# Reading an antibody interface on a DUF4406 protein

The target is a DUF4406 domain-containing protein from Bacillota, and the sequence here may be just one domain of it. The site is largely helical and mixes methionines and aromatic residues with polar and charged ones.

Target sequence: MIDIKKTYYLAHPCTTGGKSIEENKELEKLAFEQLQENYPGVKVIRPLVLIPENKEHQEAMLKCFKLLNRCDAAIFAGHWMISKGCMMEFDFCVDNKIGVIEIGNLFSEVAV

The binder is an antibody Fv, numbered sequentially along each of its chains, VH and VL.

Starting design: VH: EVQLVQSGAEVKKPGSSVKVSCKASGGTSSIYSISWVRQAPGQGLEWMGVIFFGYGFPNYAQKFQGRVTITADESTSTAYMELSSLRSEDTAVYYCARRNLGPGVPRHYYWGQGTLVTVSS VL: NFMLTQPHSVSESPGKTVTISCTRSSGKIGSFRVQWYQQRPGSAPTTVIYEDNKRPSGVPDRFSGSIDSSSNSASLTISGLKTEDEADYYCQSWDVSTPNQVFGGGTKLTVL

Backbone model:
Amino acid sequence: MIDIKKTYYLAHPCTTGGKSIEENKELEKLAFEQLQENYPGVKVIRPLVLIPENKEHQEAMLKCFKLLNRCDAAIFAGHWMISKGCMMEFDFCVDNKIGVIEIGNLFSEVAV
Amino acid sequence: EVQLVQSGAEVKKPGSSVKVSCKASGGTSSIYSISWVRQAPGQGLEWMGVIFFGYGFPNYAQKFQGRVTITADESTSTAYMELSSLRSEDTAVYYCARRNLGPGVPRHYYWGQGTLVTVSS
Amino acid sequence: NFMLTQPHSVSESPGKTVTISCTRSSGKIGSFRVQWYQQRPGSAPTTVIYEDNKRPSGVPDRFSGSIDSSSNSASLTISGLKTEDEADYYCQSWDVSTPNQVFGGGTKLTVL
Repeated sequence: MIDIKKTYYLAHPCTTGGKSIEENKELEKLAFEQLQENYPGVKVIRPLVLIPENKEHQEAMLKCFKLLNRCDAAIFAGHWMISKGCMMEFDFCVDNKIGVIEIGNLFSEVAV
Repeated sequence: EVQLVQSGAEVKKPGSSVKVSCKASGGTSSIYSISWVRQAPGQGLEWMGVIFFGYGFPNYAQKFQGRVTITADESTSTAYMELSSLRSEDTAVYYCARRNLGPGVPRHYYWGQGTLVTVSS
Repeated sequence: NFMLTQPHSVSESPGKTVTISCTRSSGKIGSFRVQWYQQRPGSAPTTVIYEDNKRPSGVPDRFSGSIDSSSNSASLTISGLKTEDEADYYCQSWDVSTPNQVFGGGTKLTVL
């Protein structure tokens, strides 16, 4: 469940699934907008916006880990399970006991 | 079943370099990490660095930054660790260790058999 | 940086129970996953506990792991000791700011 007092990391593929960076950025923006609509005022860190596209892939991932370490949980959106970057973010979360949330579960009326 | 086979023992002179290979086979995950860990005679385990298969970049322990290079050849499922400017204190057994990534898999390490590197004049 | 401190050696009789501690010098032990490795003389390490308290397939249930937040330590407990359990045991965890690993100094278990 979302707690508006906490900070969340929005994990979304960047170049995965045959989609361009621009297409993935649009999908990530839609996921962010859905979060804001359903949970007004929730703090969401968006690495796809904060980290410049011109950064080397390794440098970008290391910056992502620093951002993740500042969050209480990560929200995974898009086709994240086929994204190697998202899977590295997932592993980092498990190792550092950062919560893992799939975005689809946030908009379900069914309790888990 | 995950298996890791490392290259054979090496004897090196001070100032030279060594490159150890680690070939992974088995397992069902295409995304995994390979860590390199060394053990000097009579000593404990010392982490050197990691590389992520699929992502291709390494991360190194501060102690080895500038001397170690970890690479991967994804087509052969082989990781490499190269240590330069060897000194006698680099004499150790060098291990690779694999951990599968992602949900629904056992996320524990599988270890290679080790590679003895002896640095002597 | 932090250290994981283990006793240098422990000994116990067959059939008895031993507990090996692993104390973290800074940061909370409970904030990171802890692994335990067994290394018999002349052999590569093998994993006996991962993610605090999980056993790999084939590891007997007499091996168990736990976390104690009050002492900032992890523990490996081996019940029903067998002579084949004689080995060195290492704990391992992660640094806060990087995906760097740290190993404990190791504990020699003697079964006599």

Every structure and binding outcome here comes from computation, not measurement. Each trial makes a substitution in the running best and is compared with it.

## Trial 1: glutamine in place of VH Phe57

Problem: Is glutamine in place of VH Phe57, in CDR-H2, likely to gain or lose affinity?

Solution: It is predicted to lose a great deal. Phenylalanine rests against target Gln58, Met61 and Met88, whereas the glutamine variant cannot be placed reliably on the target. There are no new contacts to read, but a polar amide probably suits those methionines poorly. Phe57 stays.

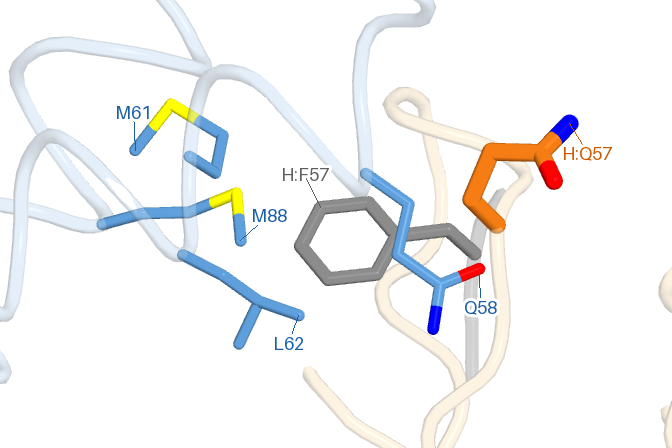
Glutamine (orange) in place of VH Phe57 (gray), with target Gln58, Met61, Leu62 and Met88 (blue). These views use one predicted model apiece and draw its polar contacts as dashes; the text goes by what most predictions agree on, which may be fewer bonds.

## Trial 2: asparagine in place of VH Pro58

Problem: Can asparagine in place of VH Pro58, in CDR-H2, help the design out-bind the running best?

Solution: No, the prediction is roughly a tie. Either residue hydrogen-bonds to target Gln58 through its backbone, so the side chain seems to add little. VH Phe57 gains contact with target Leu62 and Phe65, and VH Pro103 with target Trp80, while VH Tyr55 loses its hydrogen bond to the target's Gly85 backbone. The substitution is not kept.

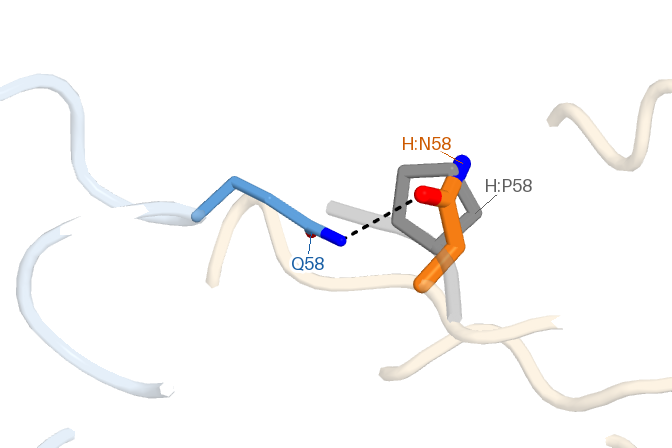
Asparagine in place of VH Pro58, with target Gln58.

## Trial 3: serine in place of VL Phe32

Problem: What is the expected effect of serine in place of VL Phe32, in CDR-L1?

Solution: It is expected to enhance binding. The ring leans on target Asn96, while serine hydrogen-bonds to it. VL Pro99 also meets target Phe92, though the VL Val96 backbone loses its hydrogen bond to target Asn69. A small hydroxyl plausibly suits the target's amide and lets CDR-L3 settle closer. Ser32 joins the running best.

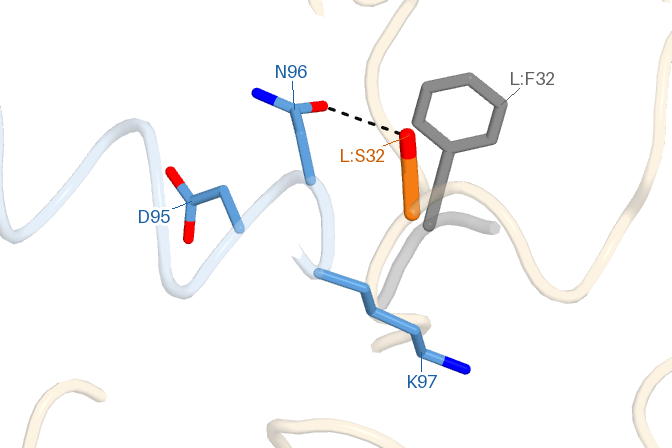
Serine in place of VL Phe32, with target Asp95, Asn96 and Lys97.

## Trial 4: threonine in place of VH Pro58

Problem: How does threonine in place of VH Pro58 affect complex formation?

Solution: Complex formation is predicted to be favoured. In the running best, proline only grazes target Gln58. Threonine hydrogen-bonds to it through both backbone and side chain, and the side-chain bond, which asparagine lacks, may be the difference. VH Phe57 also reaches target Phe65, and VH Tyr55 trades a hydrogen bond to the target's Lys84 backbone for contact with its Met61. Thr58 is carried forward.

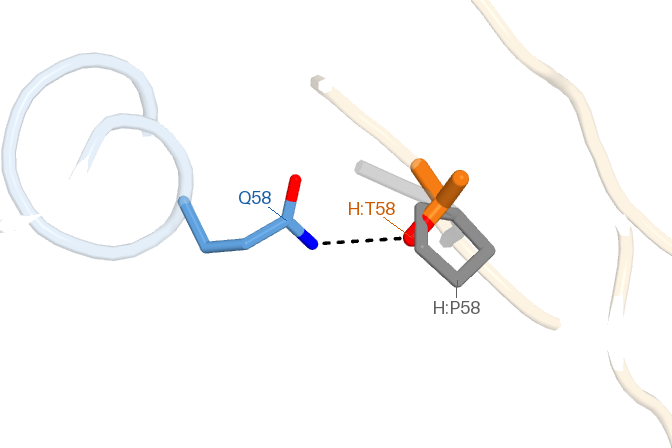
Threonine in place of VH Pro58, with target Gln58.

## Trial 5: asparagine in place of VH Phe57

Problem: Is affinity likely to rise or fall with asparagine in place of VH Phe57?

Solution: It is predicted to fall sharply. The ring spans target Gln58, Met61, Leu62, Phe65 and Met88, while asparagine keeps only Gln58 and Met88. It seems too short and polar for this greasy patch. Meanwhile, target Asp91 gains a hydrogen bond from the VH Gly102 backbone but loses its salt bridge to VH Arg99. Phe57 remains.

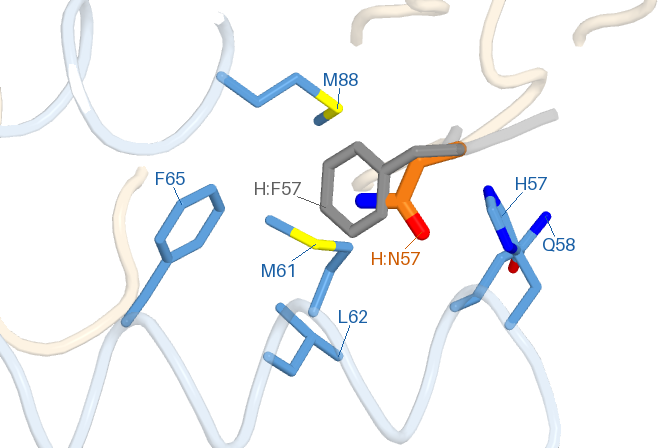
Asparagine in place of VH Phe57, with target Gln58, Met61, Leu62, Phe65 and Met88.

## Trial 6: tryptophan in place of VL Ser32

Problem: Can a variant with tryptophan in place of VL Ser32 out-bind the running best?

Solution: No, it is predicted to fall far short. Tryptophan keeps a hydrogen bond to target Asn96 and adds packing there. However, VL Val96 loses contact with target Asn69 and Asn96, VL Pro99 leaves target Phe92, and VL Arg33 nears the similarly charged target Lys97. Since phenylalanine also trails serine, bulk here probably holds CDR-L3 away. Ser32 stays.

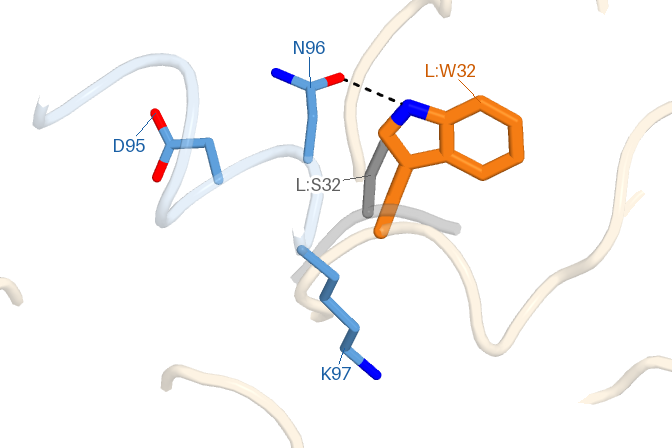
Tryptophan in place of VL Ser32, with target Asp95, Asn96 and Lys97.

## Trial 7: valine in place of VH Pro103

Problem: What should we expect from valine in place of VH Pro103, in CDR-H3?

Solution: Binding is expected to be about the same. Proline lies against target Trp80, Met87 and Phe90, and valine keeps the aromatic partners while dropping Met87. Either compact, nonpolar side chain appears adequate. Pro103 is retained.

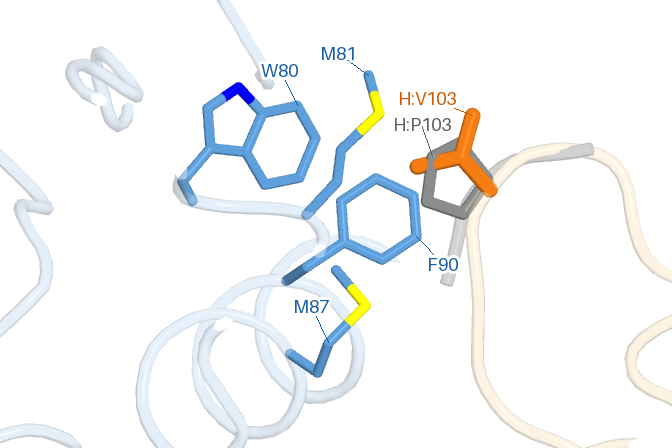
Valine in place of VH Pro103, with target Trp80, Met81, Met87 and Phe90.

## Trial 8: histidine in place of VH Arg99

Problem: What does histidine in place of VH Arg99, in CDR-H3, do to complex formation?

Solution: It is predicted to leave it essentially unaffected. Arginine forms salt bridges with target Asp91 and Asp95, which histidine hardly reaches. The contacts alone don't explain the tie, though VH Arg107 pairs with the same aspartates and may cover the loss. Arg99 stays.

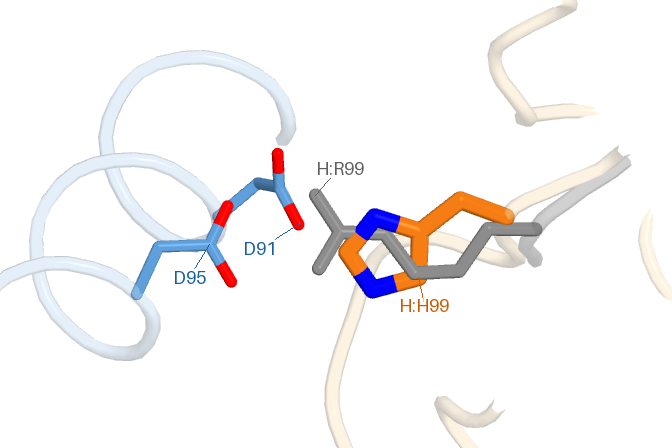
Histidine in place of VH Arg99, with target Asp91 and Asp95.

## Trial 9: threonine in place of VH Phe57

Problem: Is the design likely to gain or lose affinity with threonine in place of VH Phe57?

Solution: The prediction is a loss. Like asparagine, threonine holds on to target Gln58 and Met88 but gives up Met61, Leu62 and Phe65, probably for lack of reach. The contacts don't clearly show why the penalty is milder than asparagine's. Phe57 is kept.

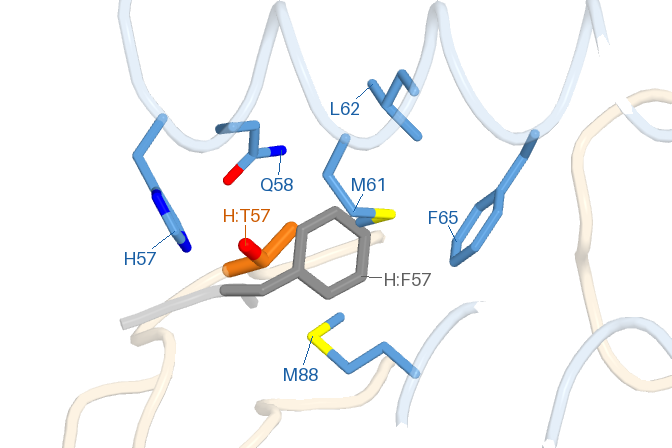
Threonine in place of VH Phe57, with target Gln58, Met61, Leu62, Phe65 and Met88.

## Trial 10: phenylalanine in place of VH Gly102

Problem: Can phenylalanine in place of VH Gly102, in CDR-H3, beat the running best?

Solution: No, its predicted binding falls short. Glycine skims target Met87 and Phe90, and the ring merely brushes target Met81 and Met87. Such faint contacts don't explain the drop, though the loop may need glycine's backbone freedom. Gly102 remains.

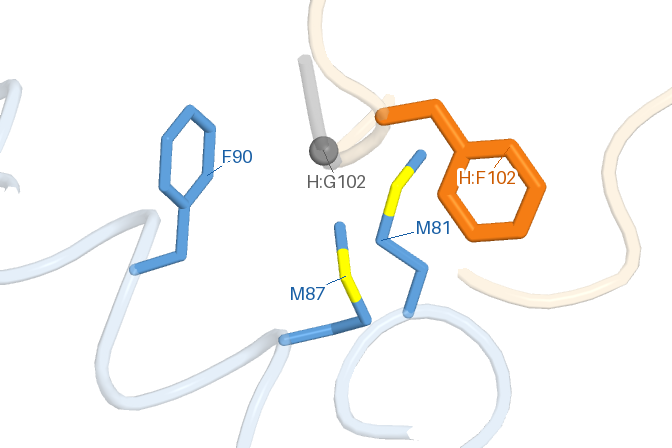
Phenylalanine in place of VH Gly102, with target Met81, Met87 and Phe90.

## Trial 11: phenylalanine in place of VL Trp94

Problem: How is binding expected to respond to phenylalanine in place of VL Trp94, in CDR-L3?

Solution: It is expected to strengthen. Both rings sit against target Asp95, and the only other change brings VL Arg33 near target Lys97, a normally unfavourable pairing. The smaller ring may fit more easily, but the contacts leave the gain unexplained. Phe94 enters the running best.

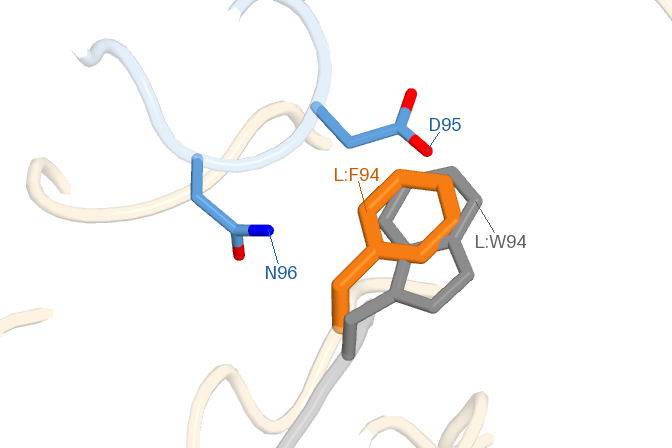
Phenylalanine in place of VL Trp94, with target Asp95 and Asn96.

## Trial 12: alanine in place of VL Asp52

Problem: How does alanine in place of VL Asp52, in CDR-L2, affect complex formation?

Solution: Complex formation is predicted to be strongly disfavoured. Aspartate forms a salt bridge with target Lys97, while alanine makes no lasting contact with the target. The negative charge may matter especially because positive VL Arg33 is also close to that lysine. Asp52 stays.

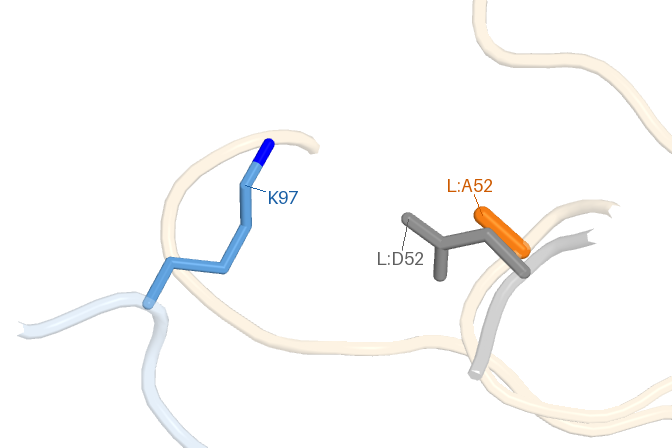
Alanine in place of VL Asp52, with target Lys97.

## Trial 13: glycine in place of VL Ser31

Problem: Is glycine in place of VL Ser31, in CDR-L1, likely to raise or lower affinity?

Solution: Likely neither, as predicted affinity holds. Both residues make only glancing contact with target Asn96 and Lys97, so there is probably little to lose. Ser31 is retained.

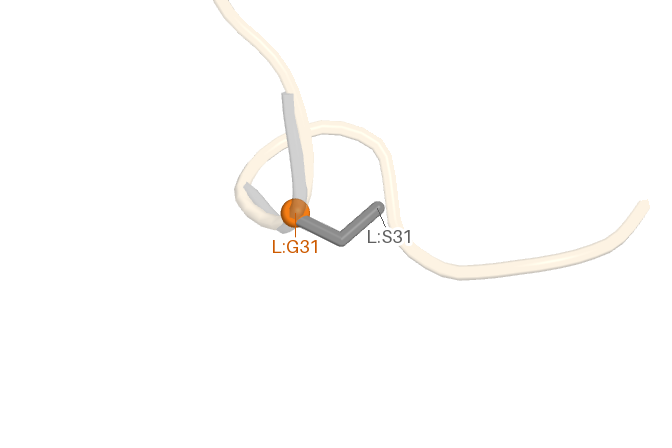
Glycine in place of VL Ser31, with no target residue near enough to show.

## Trial 14: lysine in place of VH Arg99

Problem: Can a variant with lysine in place of VH Arg99 out-bind the running best?

Solution: No, the two are predicted to be about level. Lysine preserves the positive charge and the salt bridges to target Asp91 and Asp95. VH Ile31 loses contact with target Lys84 at no evident cost. Given histidine's similar result, this position looks tolerant. Arg99 remains.

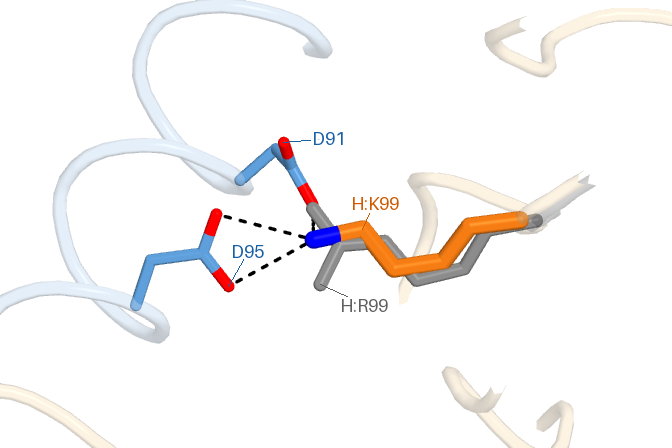
Lysine in place of VH Arg99, with target Asp91 and Asp95.

## The design with VH Thr58, VL Ser32 and VL Phe94

The best design overall has threonine in place of VH Pro58, serine in place of VL Phe32 and phenylalanine in place of VL Trp94. Its predicted binding ranks far above the start's, and its interface is modelled with confidence.

Final design: VH: EVQLVQSGAEVKKPGSSVKVSCKASGGTSSIYSISWVRQAPGQGLEWMGVIFFGYGFTNYAQKFQGRVTITADESTSTAYMELSSLRSEDTAVYYCARRNLGPGVPRHYYWGQGTLVTVSS VL: NFMLTQPHSVSESPGKTVTISCTRSSGKIGSSRVQWYQQRPGSAPTTVIYEDNKRPSGVPDRFSGSIDSSSNSASLTISGLKTEDEADYYCQSFDVSTPNQVFGGGTKLTVL

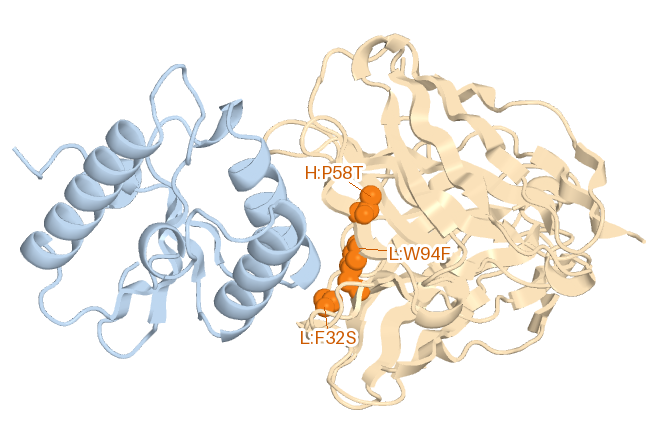
The whole final complex, with the target pale blue, the binder pale orange and the side chains that differ from the start as orange spheres.

## What this target wants

The predictions favour a large hydrophobic ring at VH 57, covering target Met61, Leu62, Phe65 and Met88, and an acid at VL 52, facing target Lys97. They also favour small hydroxyl side chains beside the target's amides: VH Thr58 for Gln58 and VL Ser32 for Asn96. At VL 94, phenylalanine is preferred to tryptophan.

VH Tyr55, VH Arg107 and VL Arg33 make extensive contacts, though no trial tests them. There is room for histidine or lysine at VH 99, valine at VH 103 and glycine at VL 31. The predictions argue against smaller polar residues at VH 57, bulky aromatics at VL 32 or VH 102, and removing the charge at VL 52.